# Antibody Fv variants against a response regulatory domain protein

The target was a response regulatory domain-containing protein from Alphaproteobacteria, possibly a single domain of it: MNRRSPLADKRILVVEDEYFIARDLERMLRAADAIVVGPVATLEQGLTLAETQPIDAAVLDVNLAGERAFEIADRLSARDVPWTFLTGYDEWALPAAYRSASIVAKPFQADRIIRAIHALMPDKGRA

The starting antibody Fv had these heavy (HC) and light (LC) variable domains: VH: QVQLVQSGAEVKKPGASVKVSCKAFGYTNTSYFFHWVRQAPGQGLEWVGWISTNNGDTNYAQKFQGRVTMTRDTSISTAYMELSRLRSDDTAVYYCARSRHGPPFFTIWGQGTMVTVSS VL: DIQMTQSPSSVSASVGDRVTIACRASESVERYLNWYQQRPGKAPQLLIYAASNLYSGVPSRFSGSGSGTDFTLTINSLQPEDFATYYCQQINSASLTFGGGTKLEIK

Predicted starting complex, target first:
């Protein structure tokens, strides 16, 4: 691995209501030198951060009452912010609108989540 | 900001093929879906299909299966749509539009490319 | 494919009027319906996403409502720049189908 992680200094929103999964995500992202926004456990908190904070990408647990996580995802997509869902094995049937969504199945290893986020994020901007 | 710039107008005869390009400019170079939408003169919008810049996967509207090919060149941030066996009713303005992974919100559109098919 | 039916196909109105435009899907698209505005000679522009969310920079006189199969775009207090054609689009299937459009003309 390079000395500098591909997520270094990237601000990653984490919306996850399962305490231990949220802690694991935070640890994995911090080990990749990312700045963690959250973690937060509710749709309302996630929407607030998604609208008010600078965010480079997001990790969203679909199990966060399903439809409410979708509303966060929609808002981020409209703001041109990439995101990935975390899904359990039994959550295969996303609405058709999300057929192209990035998905990381639980359980996951750190390199899987880091690669999934990085794949959604391009080279740094070229204005 | 981010802009989509399309290739110039084309005039083709029936039976020919046309290849339209759509290049993304701007300070962000993120993974996207490029959609193609056409509009015949005086008519509504018709979705043709999309291509993922990430892996080149495509999805075409059933009407265009077998006649359309979408490709991309990530090194120059450009998507292409090729339509073969042209007919006069393929005369339209062809737009490219961009969305991210997830719900396809077409937040950015190219200026359109007029393709005229006449004998 | 999911068929999208817009009504009316055209409407004449005056500046200051309230206008409603309807969009019906042949089967449920949940809330996954977008609205676009197209001024003559221009590319479409996203107006409302996911039934009711205003896209960035869109004036608050625009609103969207509905879910399932029946959707409405409402423009309160029409302005001169609102005279355009409006399209709904469902995004809840493999094919991303547009409605036929509603042309909003000055009376």
């Amino acid at each position: 691995m390079n000395r500098r992680s591909p997520l270094a200094d990237k601000r990653i929103l984490v919306v996850e209501d399962e305490y231990f999964i949220a802690r694991d995500l935070e640890r994995m992202l911090r080990a990749a030198d990312a700045i963690v926004v959250g973690p937060v456990a509710t749709l309302e908190q996630g929407l607030t951060l998604a609208e008010t904070q600078p965010i480079d990408a997001a990790v969203l647990d679909v199990n966060l009452a399903g439809e409410r996580a979708f509303e966060i995802a929609d808002r981020l997509s409209a703001r041109d912010v990439p995101w990935t869902f975390l899904t359990g094995y039994d959550e295969w049937a996303l609405p058709a609108a999300y057929r192209s969504a990035s998905i990381v199945a639980k359980p996951f290893q750190a390199d899987r989540i880091i690669r999934a986020i990085h794949a959604l994020m391009p080279d740094k901007g070229r204005a | 900001q981010v802009q989509l710039v399309q290739s110039g107008a084309e005039v083709k005869k029936p039976g020919a093929s046309v290849k339209v390009s759509c290049k993304a400019f701007g300070y962000t170079n993120t993974s996207y879906f490029f959609h193609w939408v056409r509009q015949a003169p005086g008519q509504g919008l018709e979705w043709v299909g999309w291509i993922s810049t990430n892996n080149g996967d495509t999805n075409y509207a059933q009407k265009f299966q077998g006649r359309v090919t979408m490709t991309r060149d990530t090194s120059i941030s450009t998507a292409y749509m090729e339509l073969s066996r042209l007919r006069s009713d393929d005369t339209a303005v062809y737009y490219c539009a961009r969305s991210r992974h997830g719900p396809p919100f077409f937040t950015i559109w190219g200026q359109g490319t007029m393709v005229t098919v006449s004998s | 494919d999911i068929q999208m039916t817009q009504s009316p196909s055209s409407v004449s109105a005056s500046v200051g009027d309230r206008v409603t435009i309807a969009c019906r899907a042949s089967e449920s698209v949940e809330r996954y319906l977008n609205w676009y505005q197209q001024r003559p000679g221009k590319a479409p522009q996203l107006l409302i996403y996911a039934a009711s969310n205003l896209y960035s920079g869109v004036p608050s006189r625009f609103s969207g409502s509905g879910s399932g199969t029946d959707f409405t775009l409402t423009i309160n207090s029409l302005q001169p720049e609102d005279f355009a054609t409006y399209y709904c689009q469902q995004i809840n299937s493999a094919s991303l189908t547009f409605g036929g459009g509603t042309k909003l003309e000055i009376k």

The site spanned the target's helix around Asp74 to Ala78, the following stretch through Asp80 and Trp83, the loop around Ala96 to Ser100, and the C-terminal region. From CDR-H3, HC Pro103 and HC Phe105 lay against the helix, while HC Arg98 and HC Arg100 formed salt bridges with target Asp80. LC Arg31 paired with target Asp74, and LC Tyr32 rested on target Ala97 and Tyr98.

Numbering is sequential along each chain, and residues without HC or LC belong to the target. All structures and effects were computed, and none was confirmed by experiment. Each mutant was compared with the parent sequence, the best design up to that point.

## LC Tyr49 to histidine, LC Asn92 to tryptophan

Histidine in place of LC Tyr49, with tryptophan in place of LC Asn92, was predicted to diminish binding greatly. The framework tyrosine had covered target Asp74 and Ala78, and the CDR-L3 asparagine had hydrogen-bonded to the backbone of Ala96 and Ala97. The mutant could not be placed reliably, and either edit might have been responsible.

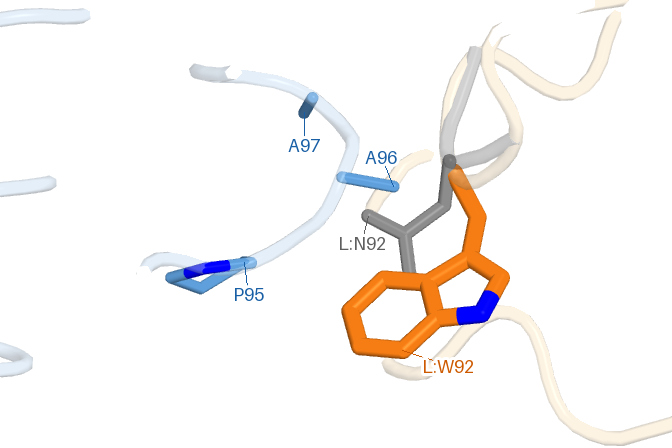
Tryptophan (orange) in place of LC Asn92 (gray), laid onto the parent pose beside target Pro95, Ala96 and Ala97 (blue). These views use one predicted model apiece and draw its polar contacts as dashes; a bond that most other predictions lack is treated as absent in the text.

## LC Tyr55 to tryptophan

With tryptophan in place of LC Tyr55 in CDR-L2, predicted binding was weaker. Both rings leaned on target Ala78, and HC Pro103 even gained contact with Ala97, so the contacts did not explain the loss.

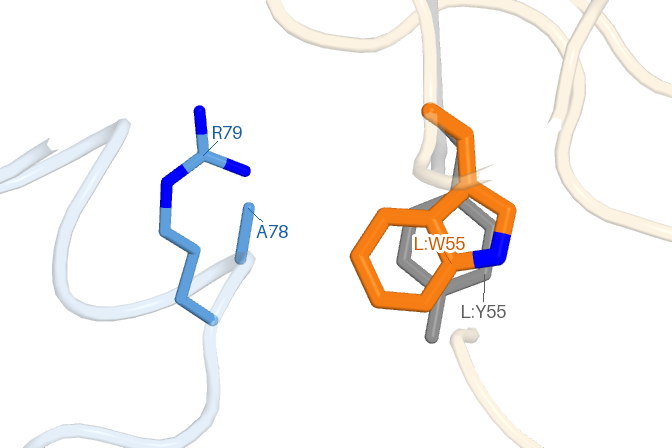
Tryptophan in place of LC Tyr55, near target Ala78 and Arg79.

## HC Thr30 to histidine, HC Pro103 to lysine

Histidine in place of HC Thr30 and lysine in place of HC Pro103 made the modelled interaction much weaker. The threonine had made no consistent contact, whereas the proline had nestled against target Ser77, Trp83 and Tyr98. No dependable pose emerged. A long, charged chain plausibly suited that partly aromatic surface poorly, though the edits were not separated.

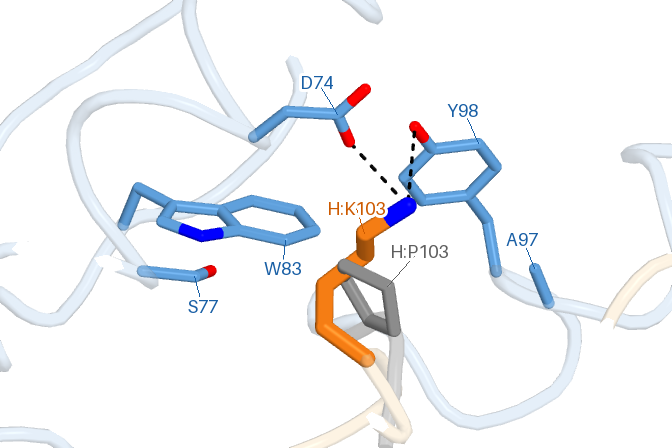
Lysine in place of HC Pro103, with target Ser77, Trp83 and Tyr98.

## HC Asn29 to phenylalanine, HC His101 to lysine

Phenylalanine in place of HC Asn29, with lysine in place of HC His101, was predicted to boost binding. The asparagine's contact with target Pro122 disappeared, and the histidine's hydrogen bond to the Ser100 backbone gave way to glancing contact with Ser77 and Ser100. Elsewhere, HC Thr28 met Asp123, HC Tyr32 met Asp80, and LC Arg31 hydrogen-bonded to Tyr98. The benefit may therefore have been indirect, and neither edit could be credited alone. Both entered the parent sequence.

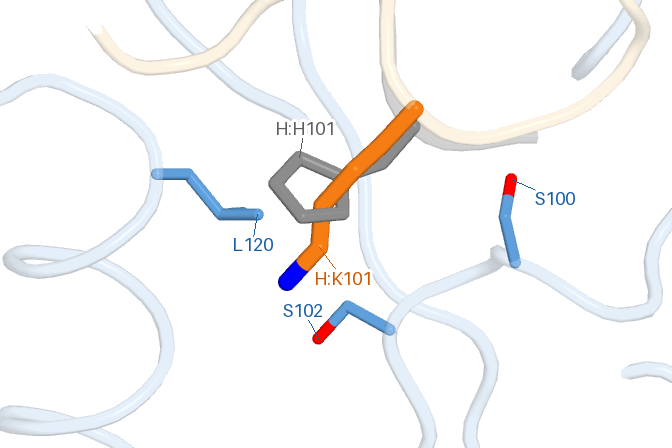
Lysine in place of HC His101, near target Ser100, Ser102 and Leu120.

## LC Asn53 to proline

Proline in place of LC Asn53 left predicted binding about the same. The CDR-L2 asparagine had hydrogen-bonded to target Arg75, which proline only grazed, and HC Thr28 lost Asp123. Those contacts seemed dispensable, but the edit was not kept.

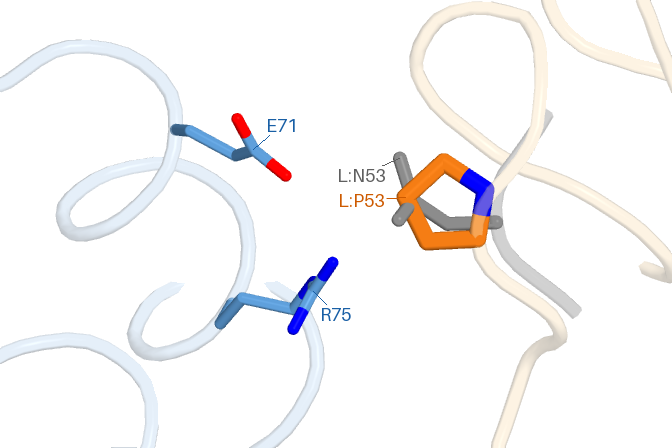
Proline in place of LC Asn53, beside target Glu71 and Arg75.

## HC Tyr32 to phenylalanine, LC Ala94 to serine

With phenylalanine in place of HC Tyr32 and serine in place of LC Ala94, the modelled interaction got weaker. The tyrosine had pressed against target Asp80 and hydrogen-bonded to it, while phenylalanine, lacking the hydroxyl, hardly reached it. The alanine's backbone hydrogen bond to Arg99 also went, as did the bond from LC Arg31 to Tyr98 and the packing of LC Ile91 against Ala97. Lost hydrogen bonding was a likely cause, through either edit or both.

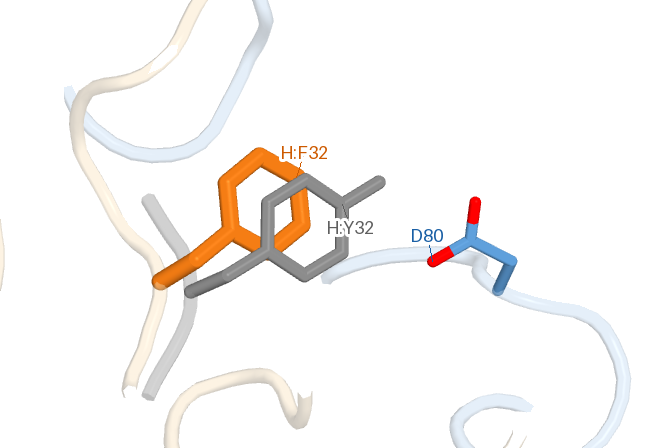
Phenylalanine in place of HC Tyr32, beside target Asp80.

## HC Phe105 to tyrosine

Tyrosine in place of HC Phe105 was predicted to diminish binding sharply. The phenyl ring had lain across target Asp74, Ser77 and Ala78, and the mutant had no trustworthy pose. The added hydroxyl probably lacked either room or a hydrogen-bonding partner against the helix.

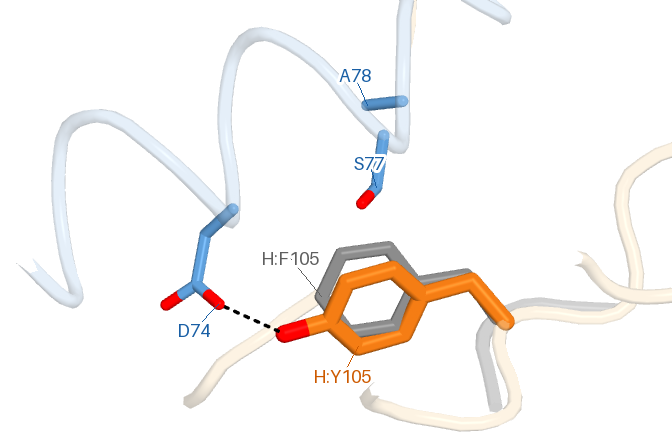
Tyrosine in place of HC Phe105, with target Asp74, Ser77 and Ala78.

## HC Asn59 and HC Pro103 to glutamate

With glutamate in place of both HC Asn59 and HC Pro103, predicted binding was far weaker. The CDR-H2 asparagine had only brushed target Arg99, but the proline had sat against Ser77 and Tyr98. The new contacts were too uncertain to read. Mutants with either charge at HC position 103 had now fared badly, suggesting a need for a compact nonpolar residue, although each carried a second edit.

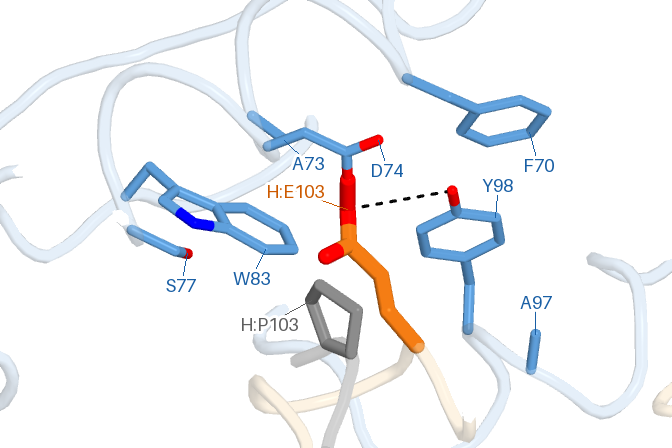
Glutamate in place of HC Pro103, among target Asp74, Ser77, Trp83 and Tyr98.

## HC Phe105 to tyrosine, LC Ala94 to leucine

Combining tyrosine in place of HC Phe105 with leucine in place of LC Ala94 made the modelled interaction far weaker. Without a reliable pose, neither the ring's contact with the helix nor the alanine's backbone bond to target Arg99 could be followed. The tyrosine alone had already caused a large loss, so this mutant said little about leucine.

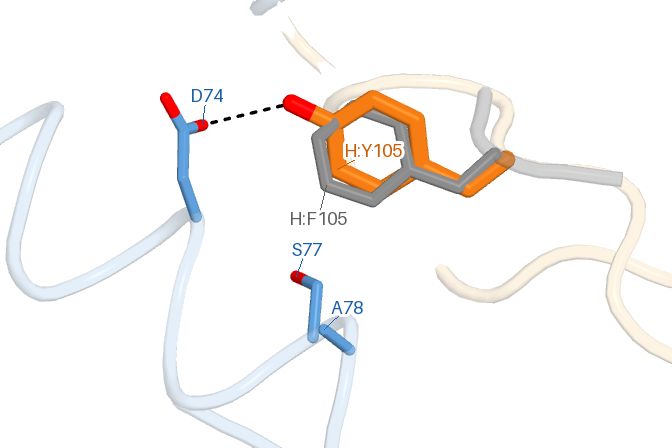
Tyrosine in place of HC Phe105, near target Asp74, Ser77 and Ala78.

## LC Tyr49 to tryptophan

Tryptophan in place of LC Tyr49 was predicted to diminish binding severely. The tyrosine had fitted against target Asp74, Arg75 and Ala78, and the mutant gave no convincing arrangement. Together with the earlier histidine double mutant, this suggested that tyrosine's particular shape mattered more than aromatic character alone.

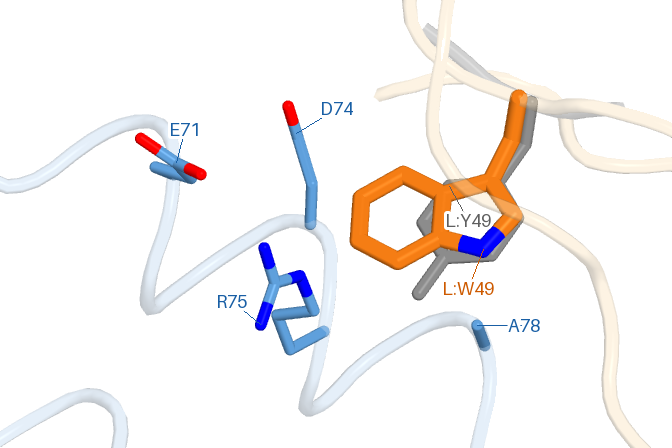
Tryptophan in place of LC Tyr49, laid onto the parent pose beside target Asp74, Arg75 and Ala78.

## HC Gly102 to alanine

With alanine in place of HC Gly102, predicted binding was stronger. The glycine backbone had hydrogen-bonded to target Ser100, whereas the alanine bonded through its backbone to Ser77 and tucked against Tyr98 and Ala101. HC Pro103 shifted from Ser77 to Asp74, HC Thr28 lost Asp123, and LC Arg31 lost its bond to Tyr98. The methyl group probably filled a small gap and may have steadied CDR-H3. This mutant became the parent sequence.

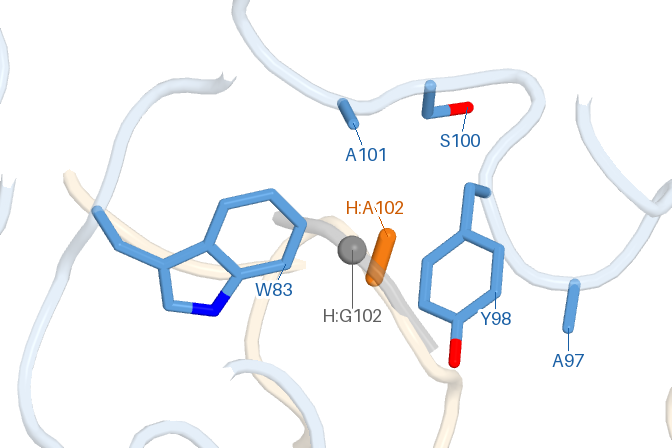
Alanine in place of HC Gly102, among target Trp83, Tyr98, Ser100 and Ala101.

## HC Phe33 to leucine

Leucine in place of HC Phe33 left the modelled interaction essentially unchanged. The CDR-H1 ring had rested on target Ser100, while leucine made no lasting contact, so that packing apparently contributed little. The parent sequence kept phenylalanine.

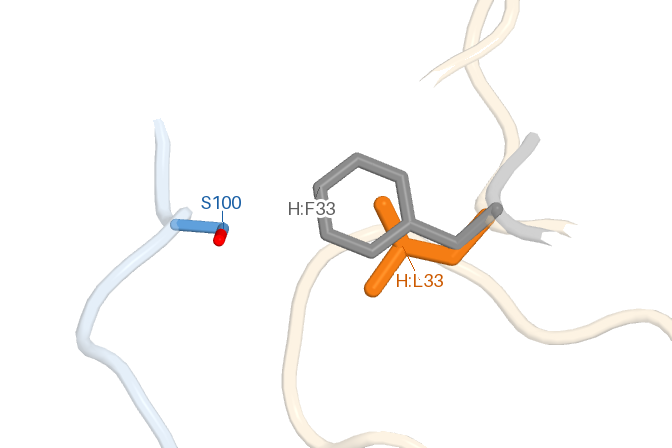
Leucine in place of HC Phe33, near target Ser100.

## LC Ile91 to threonine

Threonine in place of LC Ile91 made predicted binding weaker. The CDR-L3 isoleucine had skimmed target Ala96 and Ala97, threonine skimmed only Ala97, and HC Arg100 gained a hydrogen bond to the Asp80 backbone. These small shifts did not explain the result, though nonpolar bulk here may have supported the neighbouring loops.

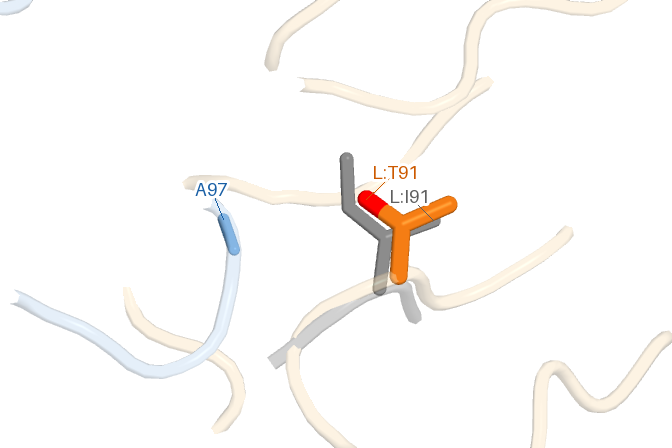
Threonine in place of LC Ile91, beside target Ala97.

## LC Tyr55 to phenylalanine

With phenylalanine in place of LC Tyr55, predicted binding held roughly steady. A marginal contact with target Ala78 became closer, and LC Arg31 regained its bond to Tyr98. The hydroxyl thus seemed unnecessary, and tryptophan's earlier loss may have reflected its size. The edit was not carried forward.

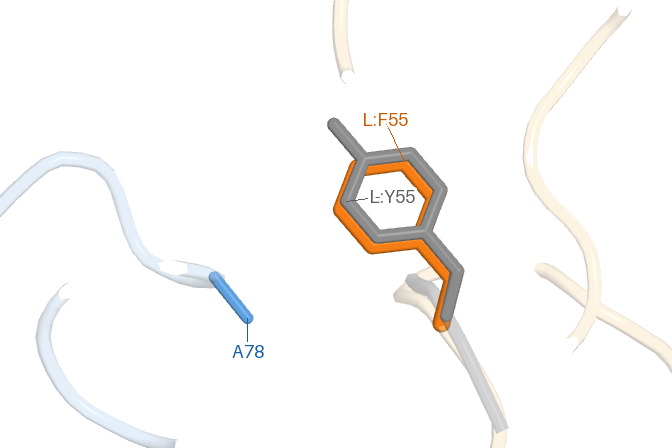
Phenylalanine in place of LC Tyr55, beside target Ala78.

## HC Tyr27 to valine, HC Lys101 to proline

With valine in place of HC Tyr27 and proline in place of HC Lys101, the modelled interaction got stronger. Valine gave up the tyrosine's faint contact with target Ala127, and proline lay against Ser100 as lysine had. The contacts offered no clear reason. Proline might have stiffened CDR-H3 in a useful shape, but neither edit was tested alone. Both joined the parent sequence.

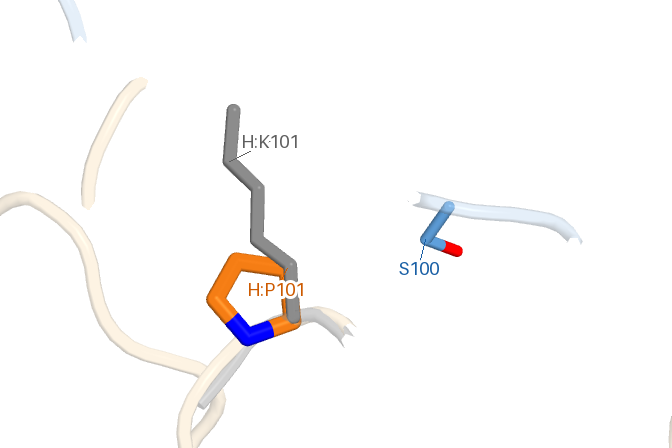
Proline in place of HC Lys101, beside target Ser100.

## HC Ser31 to arginine, LC Ile91 to leucine

Arginine in place of HC Ser31, with leucine in place of LC Ile91, made no appreciable difference to predicted binding. Where serine had only grazed target Ala119 to Pro122, arginine hydrogen-bonded to the Ala119 and Met121 backbone, lay along Leu120 to Pro122, and formed a salt bridge with Asp123. Leucine sat more loosely against Ala97 than isoleucine had, and LC Asn92 lost its bond to Ala96. Gains and losses may have cancelled, and neither edit was kept.

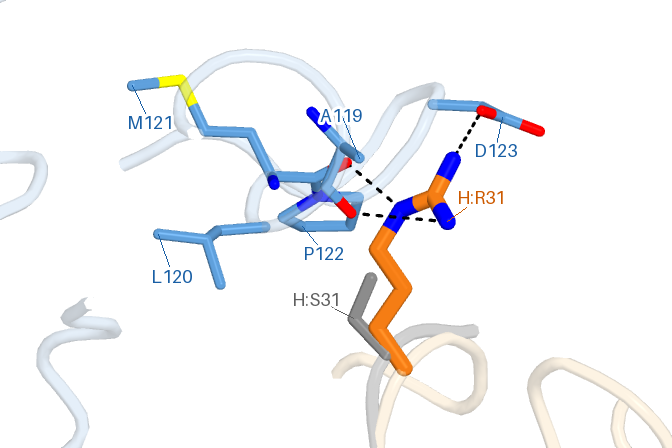
Arginine in place of HC Ser31, along target Ala119 to Asp123.

## The resulting design and what the target favors

The best design overall carried HC Val27, HC Phe29, HC Pro101 and HC Ala102: VH: QVQLVQSGAEVKKPGASVKVSCKAFGVTFTSYFFHWVRQAPGQGLEWVGWISTNNGDTNYAQKFQGRVTMTRDTSISTAYMELSRLRSDDTAVYYCARSRPAPPFFTIWGQGTMVTVSS VL: DIQMTQSPSSVSASVGDRVTIACRASESVERYLNWYQQRPGKAPQLLIYAASNLYSGVPSRFSGSGSGTDFTLTINSLQPEDFATYYCQQINSASLTFGGGTKLEIK

Its predicted binding was far stronger than the starting design's, and its interface was modelled with confidence.

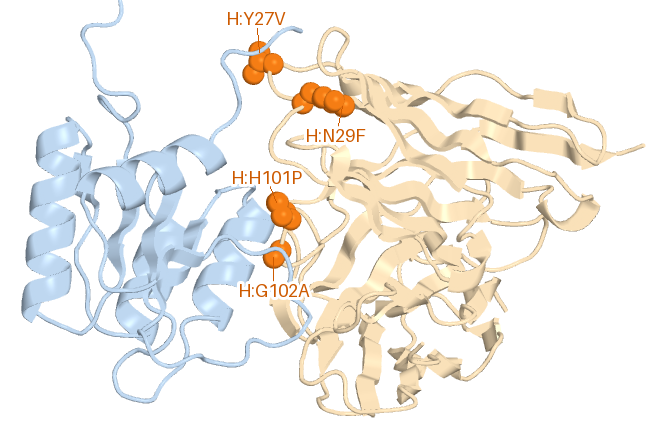
The final complex, with the target pale blue, the binder pale orange, and side chains that differ from the start as orange spheres.

The predictions favored a close fit to the target's helix, with phenylalanine at HC position 105, tyrosine at LC position 49 and, less certainly, proline at HC position 103. Beside these, a small nonpolar side chain at HC position 102 gave the only gain traceable to a single edit, and proline at HC position 101 was part of another.

Polar contacts surrounded this core. Target Asp80 was met by HC Arg98, HC Arg100 and HC Tyr32, Asp74 by LC Arg31, and the Ala96 to Tyr98 stretch by LC Tyr32 and LC Asn92, though none of these was edited alone. LC position 91 favored isoleucine over threonine, while HC position 33 and LC position 53 tolerated the edits tried.

The predictions argued against a hydroxyl on HC Phe105, tryptophan at LC positions 49 or 55, and probably either charge at HC position 103. They favored compact, nonpolar residues at the tip of CDR-H3, next to closely fitted aromatic rings on the helix.